Mutating a nanobody against a PTS EIIB type-2 domain

The target is a PTS EIIB type-2 domain-containing protein, and the sequence shown may be a single domain of it. The site combines a beta strand, the loop leading into it, the last helix and both ends of the chain.

Target sequence: MKIVAICGVGLGTSGILKVNAERVLERLGIDAVVAASDAVNVASVASDAQIILTSPELADRIGPTNADVIVVQNYFDLDELERKLDEALG

Starting nanobody: QLQLVESGGGLVQPGGSLRLSCEASGFTVSESRTGWYRQAPGKQRELVAFITKRGRAKYADSVKGRFTISRDNAKNTVYLQMNSLRPEDTAIYYCAKIRYIYARGRPDEFAYWGKGTPVTVSS

Here is the predicted structure of the unmutated complex.
């Protein structure tokens, strides 16, 4: 399972989201690969992803995808991220 | 290209059983939220059952205890075992890949589905 993290316009903030997603996946006991991306590269990086974690300002820019798109309001909030990932994973 | 092909529908008496099959291509059912919707004449399409990305089965209240969803990952196939069938179960049954989009603070569910297989429960 592959998850792509994208927020902001650069890899820096996407990297923070990636690390926090990895921590939450460990809490949930989920074996998944998390890749960080920016808005320019998301189409190629997420082409084989099952989940895209994104921010409200980028959600409409993701474009066509077969992945579940999860909008995270505060990517420093591990409880929000856990709740939303738990719902998407089911 | 996503394809979902349903089979196994038919006419059955109340109290009877049917098993529906759904062969999927273009995606892997074991890594997807996949399941069944149904639509009776004059009603909205409703979710019946699905298997989560973590492999947990979920059911609508109206079918709990009577229907069982399962999958065969080697065949990329999802099944719906329907027992104790009632006339209100009469519908076209659609296999679906169910996407979950959580945009702007609310979850949205999108589905890709096949042509359906009709099920009629009648004496």
């Amino acid at each position: 399972m592959k998850i792509v993290a994208i927020c902001g316009v650069g890899l820096g903030t996407s990297g923070i989201l990636k690390v926090n997603a990895e921590r939450v996946l460990e809490r949930l006991g989920i074996d998944a690969v998390v890749a960080a991306s920016d808005a320019v590269n998301v189409a190629s990086v997420a082409s084989d992803a099952q989940i895209i974690l994104t921010s409200p300002e980028l959600a409409d820019r993701i474009g066509p995808t077969n992945a579940d798109v999860i909008v995270v309001q505060n990517y420093f909030d591990l409880d929000e991220l856990e709740r939303k990932l738990d719902e998407a994973l089911g | 290209q996503l394809q979902l092909v349903e089979s196994g529908g038919g006419l059955v008496q109340p109290g009877g059983s049917l098993r529906l099959s759904c062969e999927a291509s273009g995606f892997t059912v074991s890594e997807s939220r996949t399941g069944w919707y149904r639509q009776a004449p004059g009603k909205q399409r409703e979710l019946v059952a699905f298997i989560t990305k973590r492999g947990r089965a979920k059911y609508a209240d109206s079918v709990k205890g009577r229907f069982t969803i399962s999958r065969d990952n080697a065949k990329n196939t999802v099944y719906l075992q329907m027992n104790s069938l009632r006339p209100e179960d009469t519908a076209i049954y659609y296999c679906a890949k169910i996407r979950y989009i959580y945009a702007r603070g609310r979850p949205d569910e999108f589905a890709y589905w096949g042509k359906g297989t009709p099920v009629t429960v009648s004496s």

All structures and changes in binding described here are computed, not measured in a laboratory. Residues are numbered sequentially along each chain, without an antibody numbering scheme. Mutations are always in the binder, and each mutant is built on and compared with the incumbent, the best design so far.

1. Arg54 in CDR2 lies against target Ile30 and Leu89, forms a salt bridge with Asp86 and hydrogen-bonds to the target backbone. Binder Ile101 in CDR3 rests on target Val69. Is Arg54 to Tyr with Ile101 to Gly an improvement over the incumbent? Prediction: No, a step backward. The mutant has no reliable placement on the target. Lost arginine contacts or a floppier CDR3 could be responsible, and this pair cannot separate them.

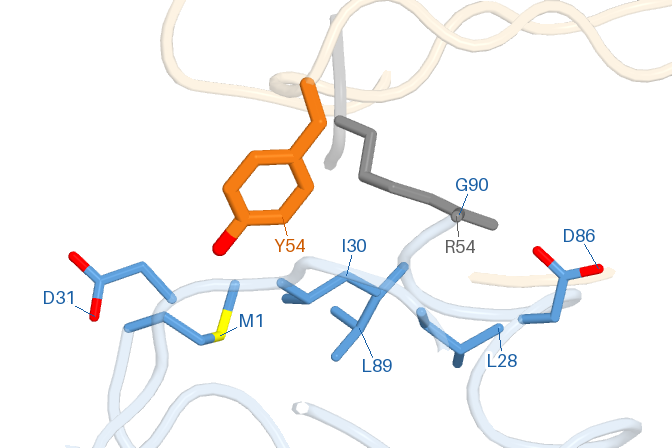
Arg54 to Tyr near target Ile30, Asp86 and Leu89, with the old side chain gray, the new one orange and target residues blue. Dashes in these pictures mark polar contacts in a single prediction; only those that persist from model to model count as bonds in the text.

2. Glu31 in CDR1 only grazes target Met1 and Gln50. Good or bad for binding: Glu31 to Arg? Prediction: Neither, and the incumbent stays. The arginine settles against target Gln50, and binder Arg99 gains contact with target Ala67. Tolerance of a reversed charge suggests that charge at position 31 matters little in this design.

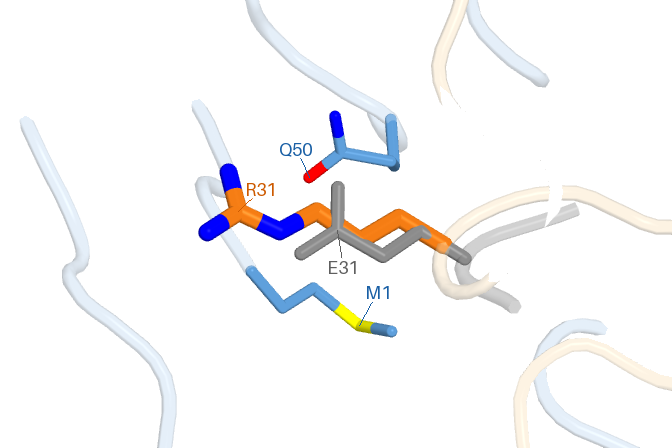
Glu31 to Arg beside target Met1 and Gln50.

3. Besides its salt bridge, binder Arg54 hydrogen-bonds to the backbone of target Asp86, Leu89 and Gly90. Should Arg54 to Tyr alone be considered a downgrade from the incumbent? Prediction: Yes, a downgrade. No convincing complex emerges, even with binder Ile101 intact. Tyrosine probably cannot replace a positive, hydrogen-bond-donating group at the acidic end of a helix.

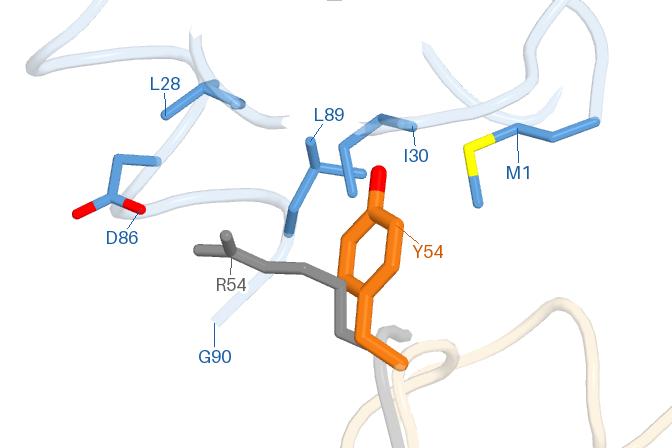
Arg54 to Tyr, overlaid on the earlier design's pose, near target Asp86, Leu89 and Gly90.

4. Binder Arg54 also makes nonpolar contact with target Ile30 and Leu89. Does Arg54 to Leu improve on the incumbent? Prediction: No, it is a step backward. The binding mode becomes uncertain. With both an aromatic and an aliphatic replacement falling short, hydrophobic contact alone seems insufficient here.

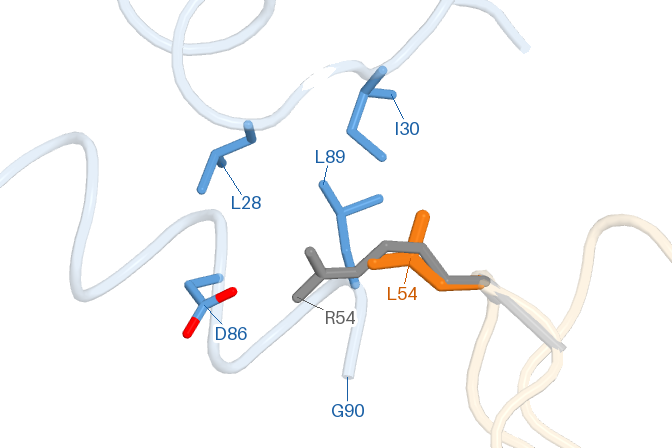
Arg54 to Leu, overlaid on the earlier pose, near target Ile30, Asp86 and Leu89.

5. Arg33 in CDR1 hydrogen-bonds to the backbone of target Glu87 and Ala88. Is Arg33 to Gln good or bad for binding? Prediction: Bad. The nanobody cannot be placed with confidence. Glutamine can donate hydrogen bonds, but it is shorter and neutral, which may suit the carbonyls at this helix end less well.

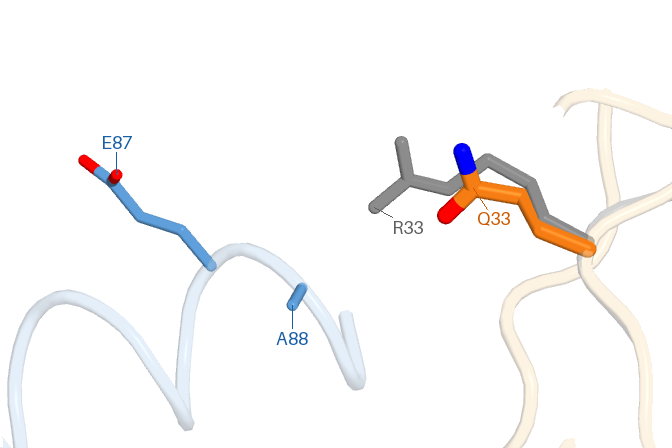
Arg33 to Gln, overlaid on the earlier pose, beside target Glu87 and Ala88.

6. Glu109 in CDR3 has no consistent contact with the target. Should Glu109 to Tyr count as a downgrade? Prediction: No, a large upgrade, and this mutant becomes the incumbent. Tyr109 merely brushes target Glu87. Elsewhere, binder Leu2 meets target Asn66, binder Glu31 contacts target Met1 and bonds to its backbone, and binder Ile101 loosens from target Val69. The tyrosine's own contact hardly explains the gain. Removing a negative charge near target Glu87 may let the whole nanobody seat better.

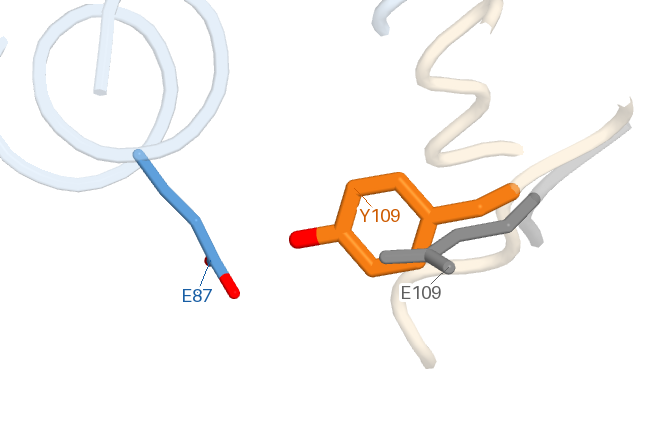
Glu109 to Tyr near target Glu87.

7. Binder Glu31 now touches target Met1 and Gln50. Tyr102 in CDR3 pairs its backbone with target Val69 and Val71 and lies against Ile70 and Lys84. Is Glu31 to Lys with Tyr102 to Lys an improvement? Prediction: No, a large step backward. No dependable pose results. A lysine at 102 might be repelled by target Lys84, but either mutation could contribute.

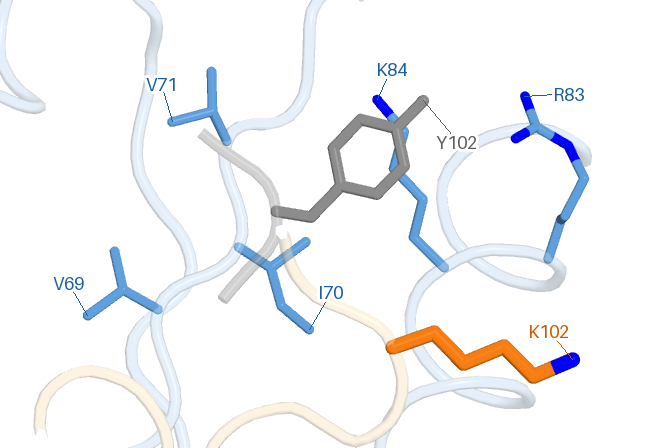
Tyr102 to Lys, overlaid on the earlier pose, near target Val69, Ile70, Val71 and Lys84.

8. Thr52 in CDR2 touches target Gly90 and hydrogen-bonds to its backbone, while Pro107 in CDR3 leans on target Glu87. Good or bad for binding: Thr52 to Met with Pro107 to Asn? Prediction: Very bad. The complex is no longer well defined. Methionine lacks threonine's hydroxyl and asparagine lacks proline's rigidity, so there are plausible causes at both positions.

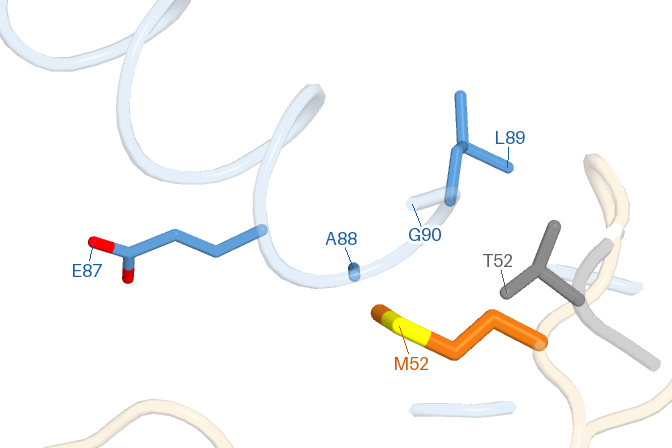
Thr52 to Met near target Glu87, Ala88, Leu89 and Gly90.

9. Tyr100 in CDR3 bonds through its backbone to target Asp68 and Val69. It also nestles among target Asp68, Ile70, Glu87 and Ala88, with a hydrogen bond to Glu87. Is Tyr100 to His a downgrade from the incumbent? Prediction: Yes, a large one. The mutant finds no trustworthy placement. The smaller, more polar ring probably fills the space between strand and helix less well.

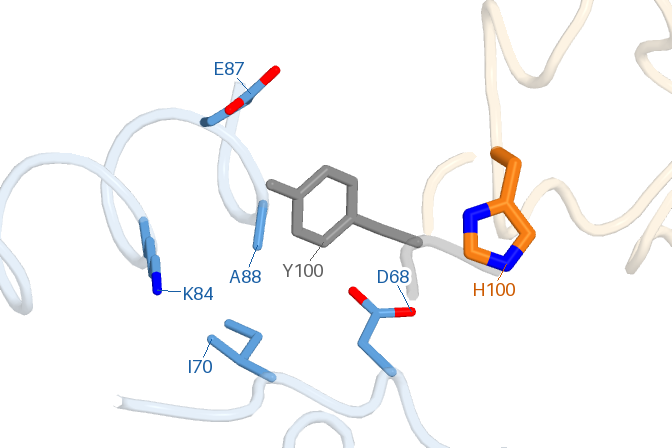
Tyr100 to His, overlaid on the earlier pose, among target Asp68, Ile70, Glu87 and Ala88.

10. Arg99 in CDR3 hydrogen-bonds to the backbone of target Thr65, Asn66 and Ala67, while binder Ile101 skims target Val69. Does Arg99 to His with Ile101 to Met improve on the incumbent? Prediction: No, it is a long step backward. Met101 rests on target Val69, but His99 keeps only faint contact with the loop. Binder Arg33 gains bonds to target Asp68 and Ala88, and binder Pro107 leaves target Glu87. The lost loop hydrogen bonds are a likely cause, though neither mutation is isolated.

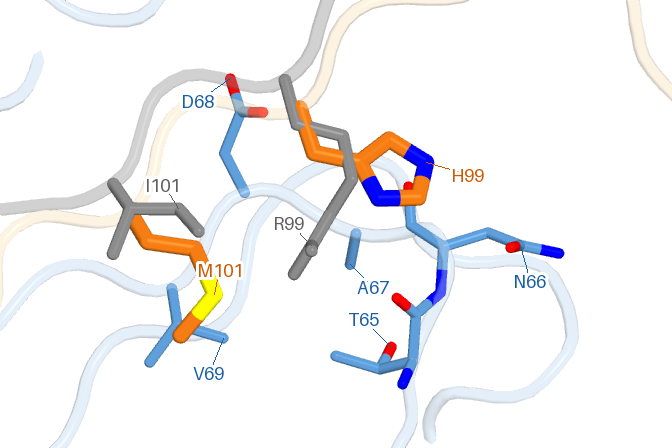
Arg99 to His and Ile101 to Met along target Thr65 through Val69.

11. In the incumbent carrying Tyr109, Arg54 still holds target Ile30, Asp86, Leu89 and Gly90. Is Arg54 to Leu good or bad for binding in this setting? Prediction: Very bad. Again there is no clear binding mode. The gain at position 109 apparently does not relieve the need for arginine's charge and hydrogen bonds.

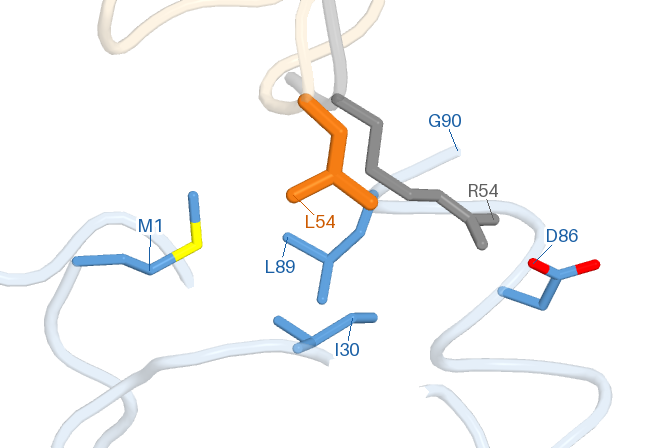
Arg54 to Leu near target Ile30, Asp86, Leu89 and Gly90.

12. Lys53 in CDR2 lies against target Met1, Ile51 and Leu89, forms a salt bridge with Asp68 and pairs its backbone with Leu89. Should Lys53 to Ile be considered a downgrade? Prediction: No, essentially a lateral move, and the incumbent stays. Isoleucine keeps only the packing and backbone bond with target Leu89. That suggests this salt bridge is dispensable, however attractive it looks.

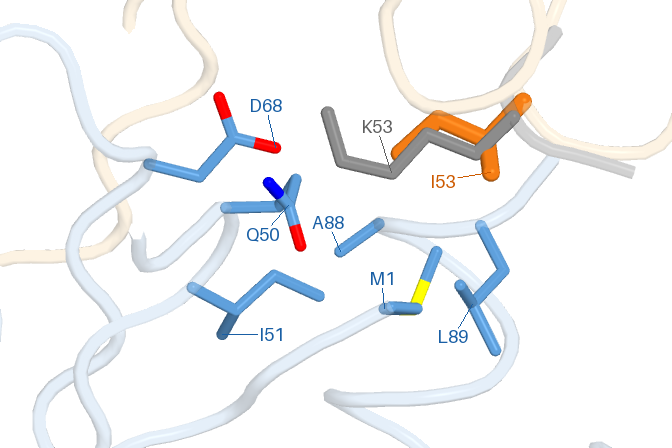
Lys53 to Ile among target Met1, Ile51, Asp68 and Leu89.

13. Binder Thr52 sits against target Gly90, the last residue of the chain shown. Is Thr52 to Asp an improvement over the incumbent? Prediction: No, a large step backward. The nanobody's position becomes uncertain. Aspartate is close to threonine in size, so the likelier problem is a negative charge where a hydroxyl met the oxygens of the chain end.

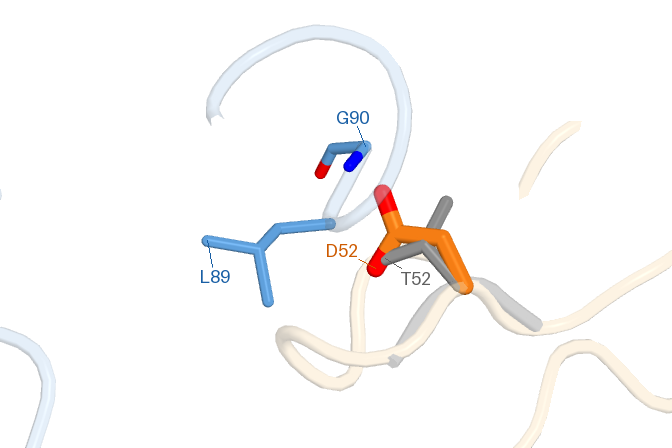
Thr52 to Asp, overlaid on the earlier pose, beside target Leu89 and Gly90.

14. Binder Lys53 contacts target Met1, Ile51, Asp68 and Leu89, while Arg56 in CDR2 just reaches target Gly90. Good or bad for binding: Lys53 to Met with Arg56 to Thr? Prediction: Bad. Met53 keeps the packing and backbone bond without the salt bridge, and Thr56 still grazes target Gly90. Binder Arg33 gains bonds to target Asp68 and Ala88, and binder Arg99 presses on target Thr65. Removing two positive charges near an acidic surface may be the cost, but it cannot be assigned to either mutation.

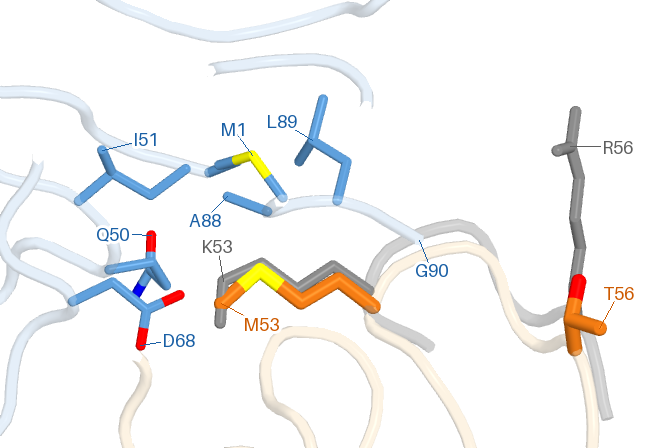
Lys53 to Met and Arg56 to Thr near target Met1, Ile51, Asp68, Leu89 and Gly90.

15. Binder Tyr102 pairs with the target strand at Val69 and Val71 and covers Ile70 and Lys84. Should Tyr102 to Ile count as a downgrade? Prediction: Yes, a large downgrade. Isoleucine keeps those contacts and adds target Glu87. Binder Arg99 gains packing against target Ala67, while binder Tyr100 loses it against target Ile70. These modest shifts do not explain so large a drop.

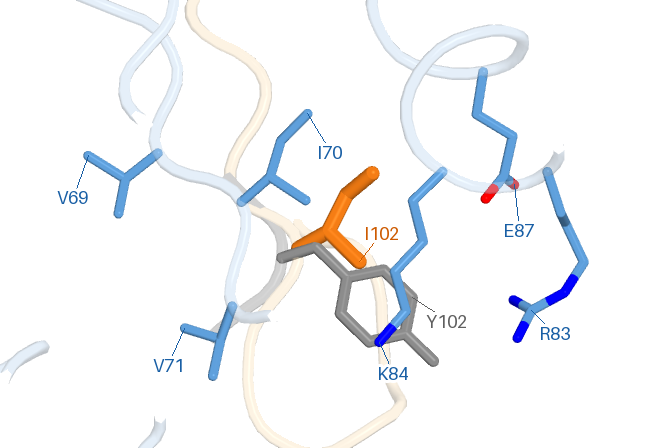
Tyr102 to Ile near target Val69, Ile70, Val71, Lys84 and Glu87.

16. Binder Tyr100 sits between acidic target residues Asp68 and Glu87, also touching Ile70 and Ala88. Does Tyr100 to Lys improve on the incumbent? Prediction: No, it is a large step backward. Lysine retains only the backbone bonds. Binder Leu2, Arg99 and Tyr102 also lose contacts with target Asn66, Ala67 and Lys84, respectively. As with histidine, the loss suggests that tyrosine's broad ring matters here, and a complementary charge does not replace it.

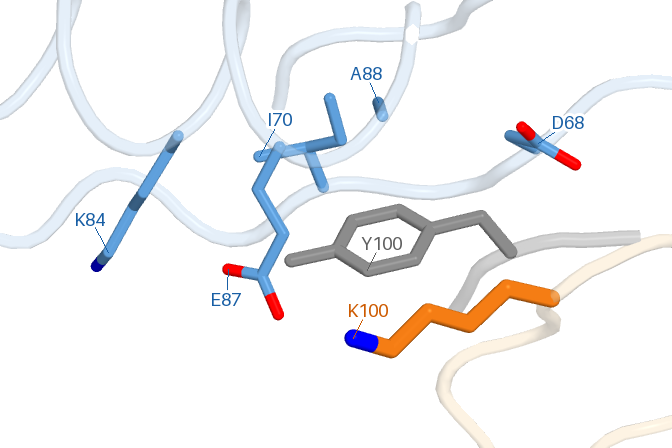
Tyr100 to Lys among target Asp68, Ile70, Glu87 and Ala88.

17. Binder Arg99 bonds to the target backbone from Thr65 to Ala67, and binder Tyr102 lies along the strand against target Ile70 and Lys84. Good or bad for binding: Arg99 to Asn with Tyr102 to Ile? Prediction: Good, and both mutations are kept. Asn99 bonds to the backbone of target Asn66. Ile102 preserves the strand pairing and contacts target Ile70, Lys84, Glu87 and Ala88. Binder Arg33 gains bonds to target Asp68 and Ala88, and binder Ala103 meets target Val71. Binder Tyr100 gives up its packing against target Asp68 and Ile70 and its bond to Glu87. Since Ile102 alone fares much worse, Asn99 makes the difference in its presence, perhaps because a shorter loop anchor lets CDR3 resettle. Asn99 alone is untested.

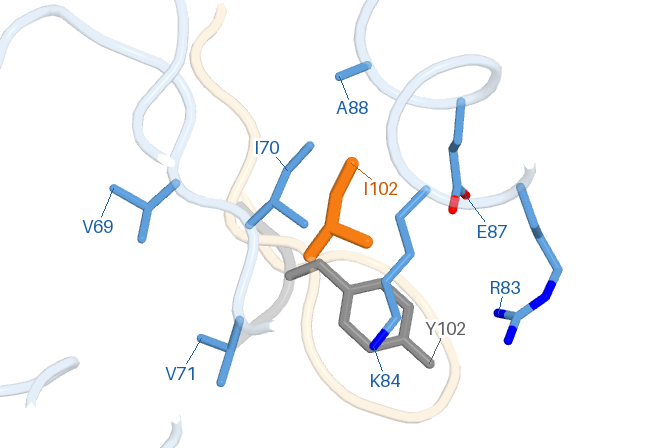
Tyr102 to Ile near target Ile70, Lys84, Glu87 and Ala88.

The best design overall carries Arg99 to Asn, Tyr102 to Ile and Glu109 to Tyr. It has a confidently modelled interface and is predicted to bind far better than the starting nanobody.

Final sequence: QLQLVESGGGLVQPGGSLRLSCEASGFTVSESRTGWYRQAPGKQRELVAFITKRGRAKYADSVKGRFTISRDNAKNTVYLQMNSLRPEDTAIYYCAKINYIIARGRPDYFAYWGKGTPVTVSS

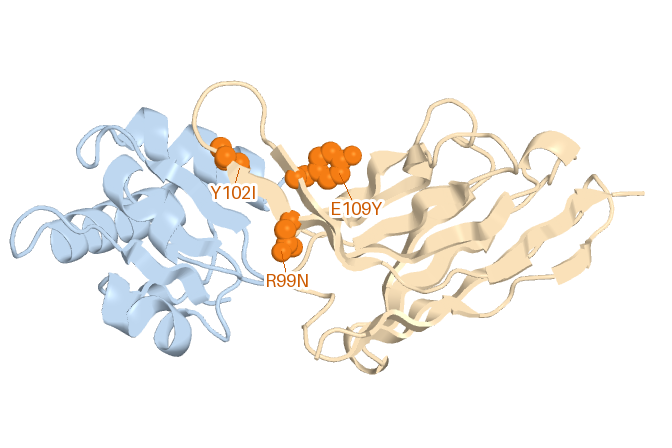
The whole final complex, with the target pale blue, the binder pale orange and side chains that differ from the start as orange spheres.

At the target's last helix and chain end, the predictions favor positive charge and hydrogen-bond donors. Binder Arg54 engages target Asp86 and the nearby backbone, binder Arg33 links target Asp68 and Ala88, and a small, neutral Thr52 fits against target Gly90. Position 53 accepts lysine or isoleucine, both of which keep hold of target Leu89.

Along the target strand, the predictions favor a CDR3 whose backbone pairs with Val69 and Val71 through binder positions 100 and 102. Tyrosine is preferred at 100, although its replacements were tried only before its side-chain contacts receded. Isoleucine at 102 is favored together with asparagine at 99, and tyrosine is much preferred to glutamate at 109.

The predictions argue against tyrosine or leucine at binder position 54, glutamine at 33, aspartate at 52, histidine or lysine at 100, and isoleucine at 102 while Arg99 remains. Neighboring CDR3 mutations are best judged together, because one that lowers predicted binding alone can belong to a pair that raises it.